The target is a choice-of-anchor D domain-containing protein from Flavobacterium, possibly a single domain of it. The binder is a nanobody (VHH) of 124 residues.

Target sequence: MVQSGFVSLPFTEDDSTTIEDVTSLTISNYGTTALTVSVNGVPRTVPAFNADIGVPFGSFNIPGDGTATAKLEIKFAFVGGTGNAILDYRKLIHPLNC

Starting binder: EVQLVESGGGLVKPGGSLRLSCAASGFTISGYYLAWFRQAPGKEREFVSAISGLGLTFYADSVKGRFTISRDNAKNSLYLQMNSLRAEDTAVYYCAAAESLSGSLRRQENYDYWGQGTLVTVSS

The two are predicted to dock like this:
Amino acid sequence: MVQSGFVSLPFTEDDSTTIEDVTSLTISNYGTTALTVSVNGVPRTVPAFNADIGVPFGSFNIPGDGTATAKLEIKFAFVGGTGNAILDYRKLIHPLNC
Amino acid sequence: EVQLVESGGGLVKPGGSLRLSCAASGFTISGYYLAWFRQAPGKEREFVSAISGLGLTFYADSVKGRFTISRDNAKNSLYLQMNSLRAEDTAVYYCAAAESLSGSLRRQENYDYWGQGTLVTVSS
Repeated sequence: MVQSGFVSLPFTEDDSTTIEDVTSLTISNYGTTALTVSVNGVPRTVPAFNADIGVPFGSFNIPGDGTATAKLEIKFAFVGGTGNAILDYRKLIHPLNC
Repeated sequence: EVQLVESGGGLVKPGGSLRLSCAASGFTISGYYLAWFRQAPGKEREFVSAISGLGLTFYADSVKGRFTISRDNAKNSLYLQMNSLRAEDTAVYYCAAAESLSGSLRRQENYDYWGQGTLVTVSS
């Protein structure tokens, strides 16, 4: 039996993590500074929230395909070195073995 | 047996430089998160710097611009070049390693392997 887990991790300063058995993820930038997210070394920009001009928070998503998992190294780089981002991901859970 | 062994600590005057080394044995550092933490007397261990398996570097605000972390996968070693040293940099410096992190690389509880530390004293 394969179980699915959900993990939510906050990041408020320049940082990195490695997540395993990932089936899907979303990274949301709730801060007011731009965020560059690098996944396995490849960068992309997640735009900042700006309520003054009606810009909603930006997000980056890797949707699940139902069968594949990944090991991902994710780097967070905020303009100015601090911000407010959340990494949400689903993963396969390996059951405890007896 | 996995080991991390720090070296290069010593006494240095304010404004001086030191280079710390951490030699790994029992595993290959390629692909690992490697970090330096430090603990001053009477204080909790704090994050100094980290380098990811892909070579991305991270620093505590208090050391940015003065310290440089690097790795040499061929020598299975981690380094910390410390410049413009100040009295507040006095601490025991520890290297740490983790193959994978389930959270921030700035948190000591996410690292699996630790050295015994090397003392750095910054004093006139």

The site comprises target strand residues L9, F11, D15 through E20, E73 and K75, along with loop residues E13, D14, N40 and G41. Numbering runs sequentially along each chain and follows no antibody convention.

All structures and binding changes here are computed predictions, with nothing measured. Each candidate makes one or more swaps in the incumbent, the best binder so far. The starting design cannot be placed reliably on the target, so its contacts are unknown.

## Candidate 1

Y33->R + G53->R replaces a CDR1 tyrosine and a CDR2 glycine, neither with known partners. Is this bad news for binding?

Prediction: Yes, it is bad news. The candidate has no dependable pose, and the effects of the two long, positive side chains cannot be separated.

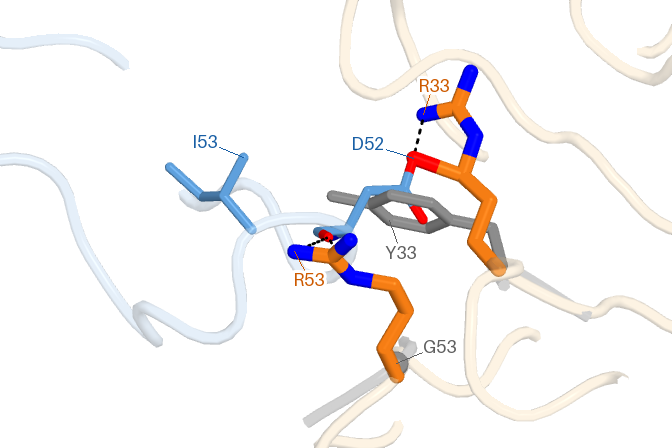
Y33->R + G53->R near target D52 and I53, with the old binder laid onto the new pose, old side chains in gray, new ones in orange and target residues in blue. These views use one predicted model apiece and draw its polar contacts as dashes; the discussion ignores those that don't recur across predictions.

## Candidate 2

Consider Y33->N alone, which trades the same CDR1 ring for a small amide. Does it raise, lower or preserve binding?

Prediction: It lowers it. The placement remains uncertain, but the tyrosine may supply reach or surface that asparagine lacks.

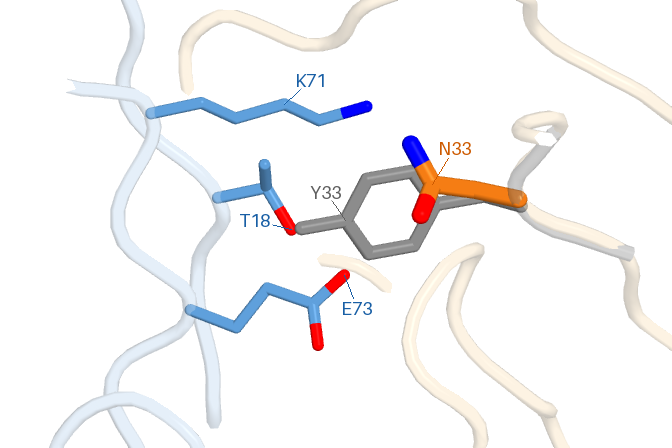
Y33->N near target T18, K71 and E73, with the old binder laid onto the new pose.

## Candidate 3

In CDR3, L105->I + R106->N moves a hydrophobic branch and removes a positive charge. Is the pair likely to strengthen binding?

Prediction: No, it probably weakens it. There are no trustworthy contacts to explain the loss, and either swap could be responsible.

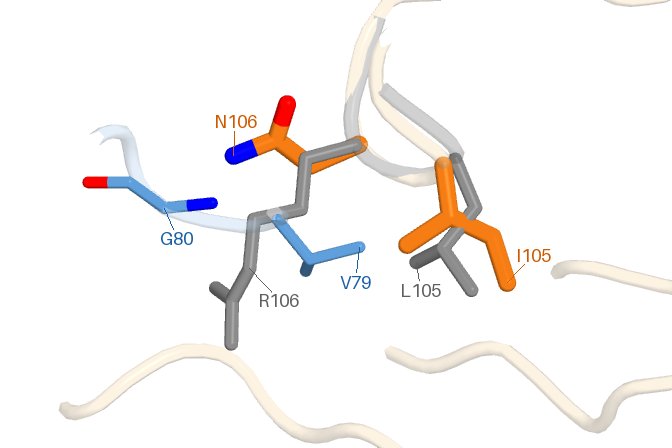
L105->I + R106->N near target V79 and G80, with the old binder superimposed on the new pose.

## Candidate 4

Suppose I am deciding whether to order R106->L, which turns that CDR3 arginine into a hydrophobic residue. Does it bind better or worse than the incumbent?

Prediction: Worse; binding drops. The pose is unsettled, though a loss from this swap alone suggests that arginine's charge or hydrogen bonding is useful here.

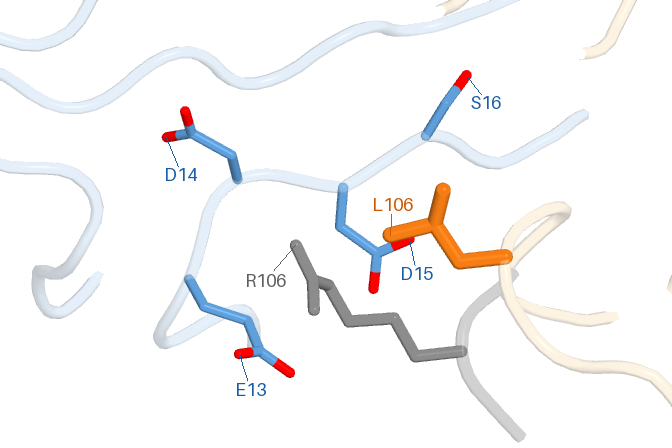
R106->L with target E13, D14, D15 and S16.

## Candidate 5

S52->R puts a long, charged side chain in place of a small CDR2 serine. Does it compromise binding relative to the incumbent?

Prediction: Yes, it does. Arginine may be too bulky for this position, but no reliable structure confirms that.

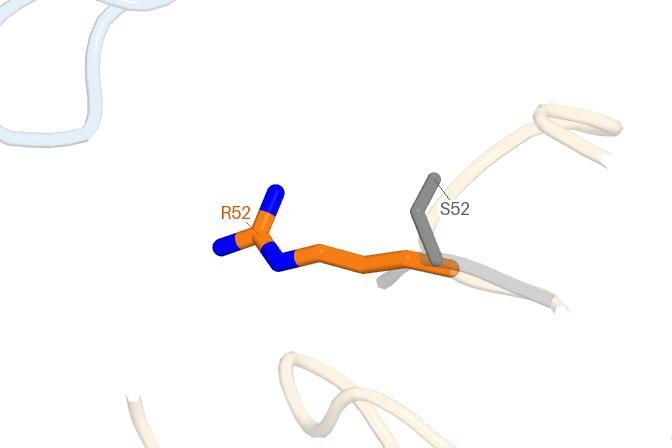
S52->R, with the old binder laid onto the new pose and no target residue near enough to draw.

## Candidate 6

L101->H exchanges a CDR3 leucine for a polar ring. Is the effect on affinity positive, negative or null?

Prediction: Negative. Neither design docks convincingly, so the reason remains open.

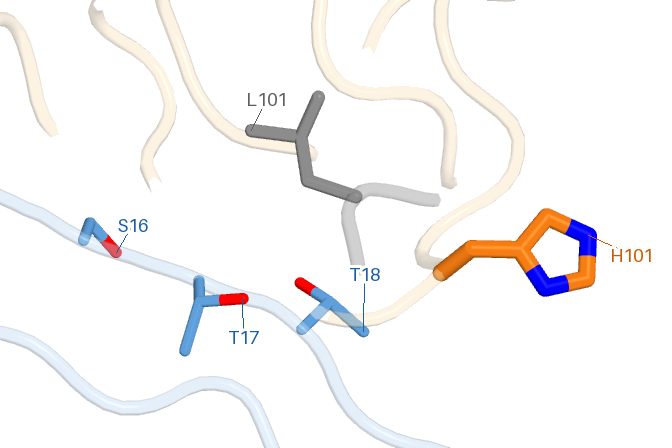
L101->H with target S16, T17 and T18.

## Candidate 7

Y33->S + L105->Y takes an aromatic ring out of CDR1 and adds one to CDR3. May I ask whether that is bad news for binding?

Prediction: Yes, it is. The result agrees with the earlier replacements of binder Y33, but the contacts are unknown and L105->Y may contribute.

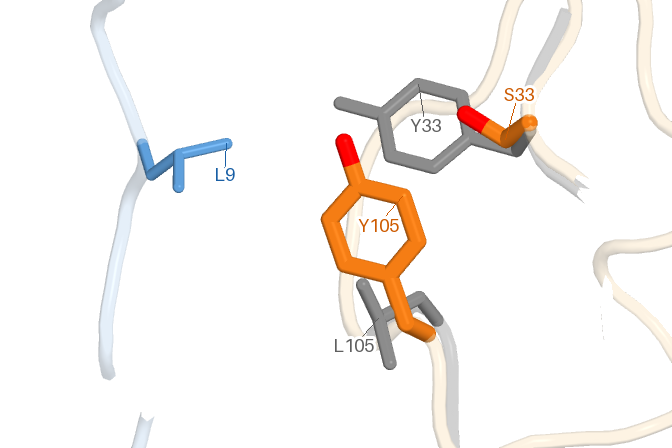
Y33->S + L105->Y near target L9, with the old binder overlaid on the new pose.

## Candidate 8

Consider S104->D, which replaces a small CDR3 hydroxyl with a negative carboxylate. Does it raise, lower or preserve binding?

Prediction: It lowers it. Extra size, or extra negative charge near an acidic site, could be the cause, although there is no firm pose to check.

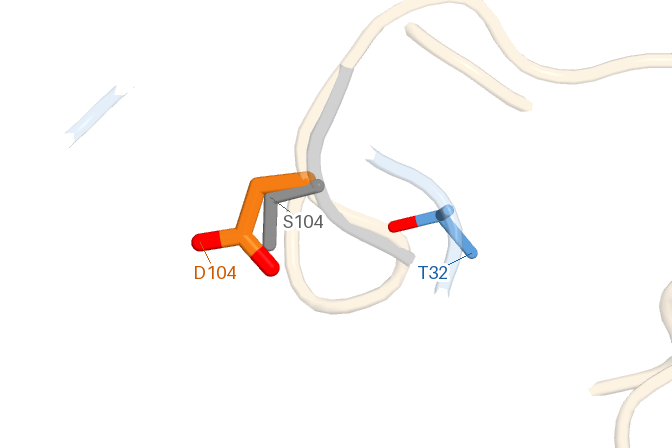
S104->D near target T32, with the old binder laid onto the new pose.

## Candidate 9

F58->K substitutes a flexible, positive side chain for a flat CDR2 ring. Is it likely to strengthen binding?

Prediction: No, it probably weakens it, and the starting design remains the incumbent. Lost aromatic packing is a possible reason, but the geometry is too uncertain to say.

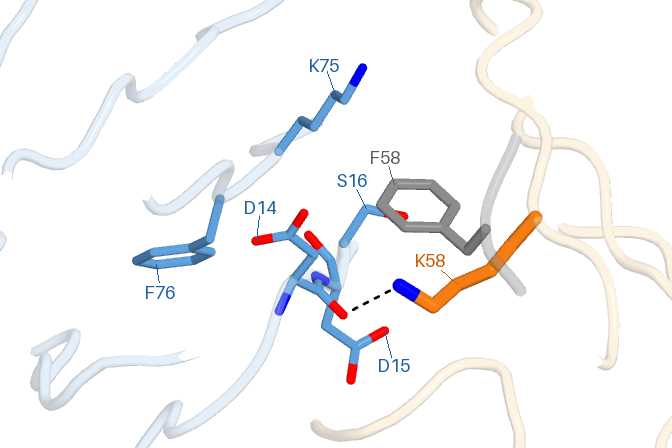
F58->K with target D14, D15, S16, K75 and F76.

## Candidate 10

Suppose I am weighing an order for L54->K, which gives a positive charge to a CDR2 position with no established contacts. Does it bind better or worse than the incumbent?

Prediction: Better; binding improves. The binder now takes a credible pose, with its K54 lying against target E73 and forming a salt bridge. Lysine can pair with that carboxylate as leucine cannot, which plausibly helps anchor the loop. L54->K is carried forward.

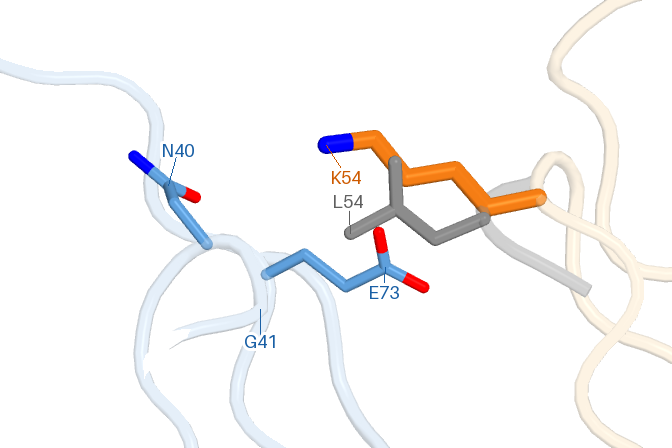
L54->K with target N40, G41 and E73.

## Candidate 11

Y33->N + K54->N alters two contact residues. In the incumbent, Y33 rests on target S16, T17 and T18, hydrogen bonding to S16 and T18 and to the backbone of T17 and T18. Binder K54 pairs with target E73. Do the swaps compromise binding?

Prediction: Yes, they do, and the pose becomes uncertain again. Short, neutral asparagines probably replace neither the ring's packing nor the lysine's charge, though this candidate cannot apportion the loss.

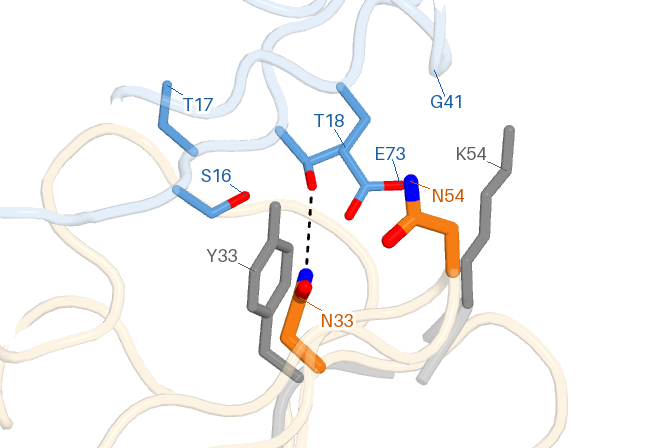
Y33->N + K54->N with target S16, T17, T18, G41 and E73.

## Candidate 12

S104->N enlarges a CDR3 serine that touches target F11 and hydrogen bonds to target D15. Is the effect on affinity positive, negative or null?

Prediction: Strongly negative, and the binder can no longer be placed with confidence. Neutral asparagine and charged aspartate both lose here, which suggests a tight space suited to serine's small size and hydroxyl geometry.

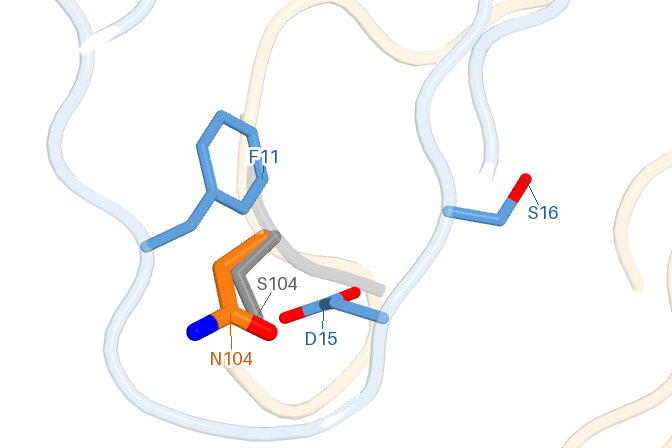
S104->N near target F11, D15 and S16, with the variant laid onto the earlier design's pose.

## Candidate 13

L56->D puts an acid in place of a CDR2 leucine that leans on target K75. Is that bad news for binding?

Prediction: No, it is good news. Binder D56 keeps the contact with target K75 and adds a salt bridge to it. The likely gain comes from meeting the lysine's positive tip with an opposite charge. L56->D joins L54->K in the incumbent.

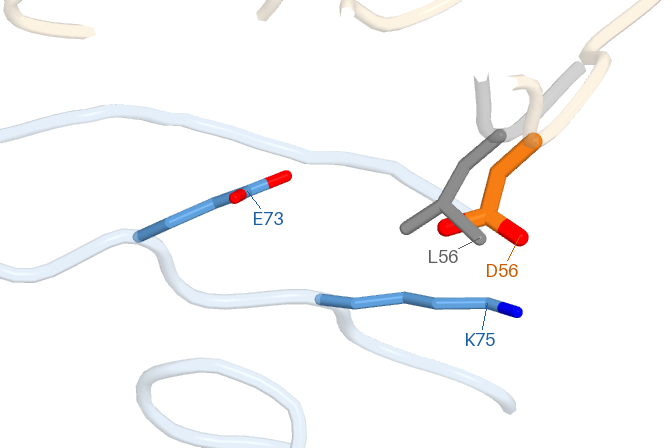
L56->D with target E73 and K75.

## Candidate 14

Consider Y33->L, at the CDR1 tyrosine that packs and hydrogen bonds along target S16 to T18. Does it raise, lower or preserve binding?

Prediction: It lowers it. Binder L33 makes no consistent contact with the target. Elsewhere, binder F58 meets target K75 and binder L105 meets target D15, but these gains do not make up the difference. Hydrophobicity alone seems insufficient on this polar strand, where tyrosine offers both a broad ring and a hydroxyl.

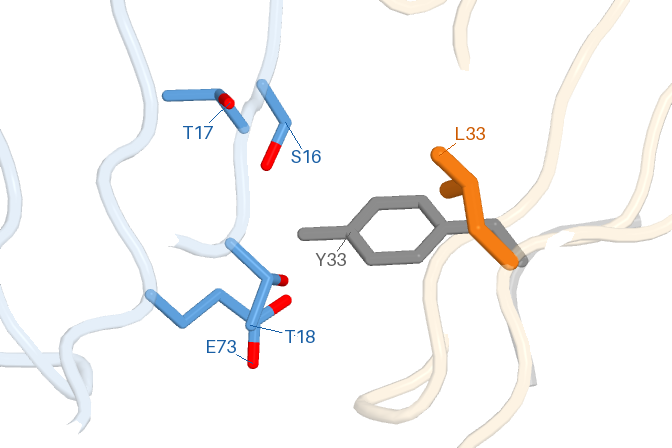
Y33->L with target S16, T17, T18 and E73.

## Candidate 15

R106->I replaces a CDR3 arginine that sits against target E13 and D15, forms a salt bridge with E13 and hydrogen bonds to the D14 backbone. Is it likely to strengthen binding?

Prediction: No, it probably weakens it greatly, and no dependable pose remains. An isoleucine side chain offers this acidic stretch neither charge nor hydrogen bonds. Every replacement tried at this position removes the positive charge and shortens the reach, which may explain why each of those candidates loses.

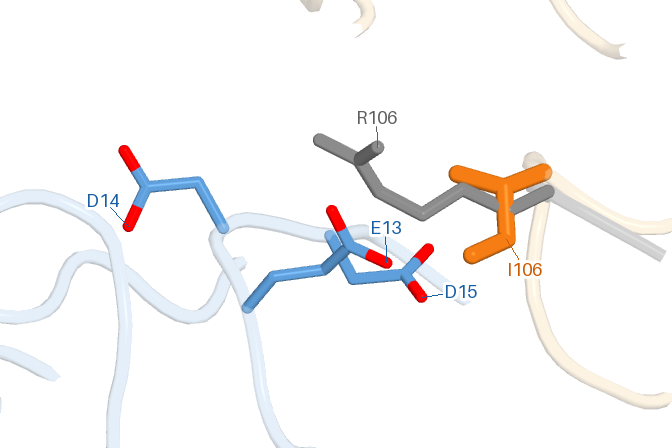
R106->I with target E13, D14 and D15.

## Candidate 16

Say I am thinking of ordering D56->I, which places a branched hydrocarbon where the CDR2 aspartate touches and pairs with target K75. Does it bind better or worse than the incumbent?

Prediction: Worse; binding drops. Binder I56 still touches target K75, but the salt bridge is gone. Leucine and isoleucine both make contact and both trail aspartate, pointing to charge as the advantage. The incumbent keeps D56.

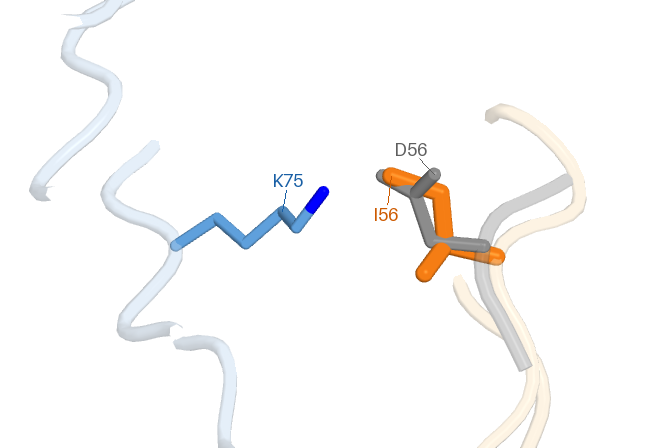
D56->I with target K75.

## Candidate 17

S100->L + L101->V changes two CDR3 neighbors. Binder S100 hydrogen bonds to target E20 and the T18 backbone, while binder L101 uses its own backbone to bond to target T17 and the T18 backbone. Does the pair compromise binding?

Prediction: No, it is an improvement, and both swaps are kept. Binder L100 gives up serine's hydrogen bonds and packs against target T18 and E20. Binder V101 retains the backbone bonds, and binder S102 gains a bond to the target T18 backbone. Leucine may cover the nonpolar parts of the threonine and glutamate, while valine may favor an extended backbone beside the strand. Neither swap is tested alone, so neither can claim the gain.

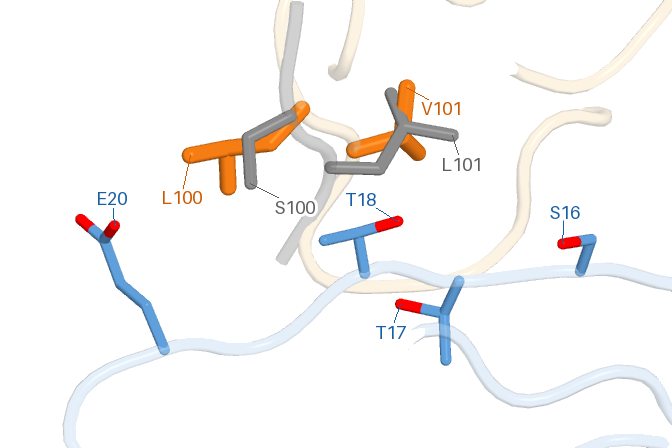
S100->L + L101->V with target S16, T17, T18 and E20.

## Which design comes out ahead?

Candidate 17 is the overall best, carrying L54->K + L56->D + S100->L + L101->V. Its predicted binding is far better than that of the start, with moderate confidence in the modelled interface.

Final binder: EVQLVESGGGLVKPGGSLRLSCAASGFTISGYYLAWFRQAPGKEREFVSAISGKGDTFYADSVKGRFTISRDNAKNSLYLQMNSLRAEDTAVYYCAAAELVSGSLRRQENYDYWGQGTLVTVSS

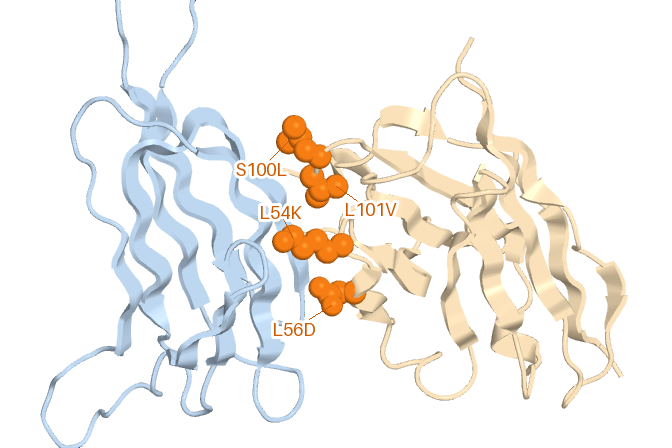
The whole final complex, with the target in pale blue, the binder in pale orange and side chains that differ from the start as orange spheres.

## What does this target want from a binder?

The predictions favor charges matched to particular partners: binder R106 at the acidic target stretch E13 to D15, binder D56 at target K75, and binder K54 beside target E73. In the final model, K54 touches target E73 and N40 and hydrogen bonds to the N40 backbone, although its earlier salt bridge is no longer seen. Two possible repulsions remain, with binder D56 near target E73 and binder framework residue D61 near target E13.

Along target S16 to E20, the favored binder offers tyrosine at 33 for packing and hydrogen bonds, the L100 and V101 pair, and hydrogen bonds from positions 101 to 103. A small serine at binder position 104 bonds to target D15. Binder F58 lies over target D14 to S16, and binder L105 touches target S16 while its backbone bonds to target D15.

The predictions argue against replacing binder Y33, enlarging S104, removing the charge of R106 or making position 56 hydrophobic, with the steepest losses coming from S104->N and R106->I. They also disfavor histidine at 101 and indiscriminate positive charge: despite the site's many acids, arginine at binder position 52 and lysine at 58 both lower predicted binding.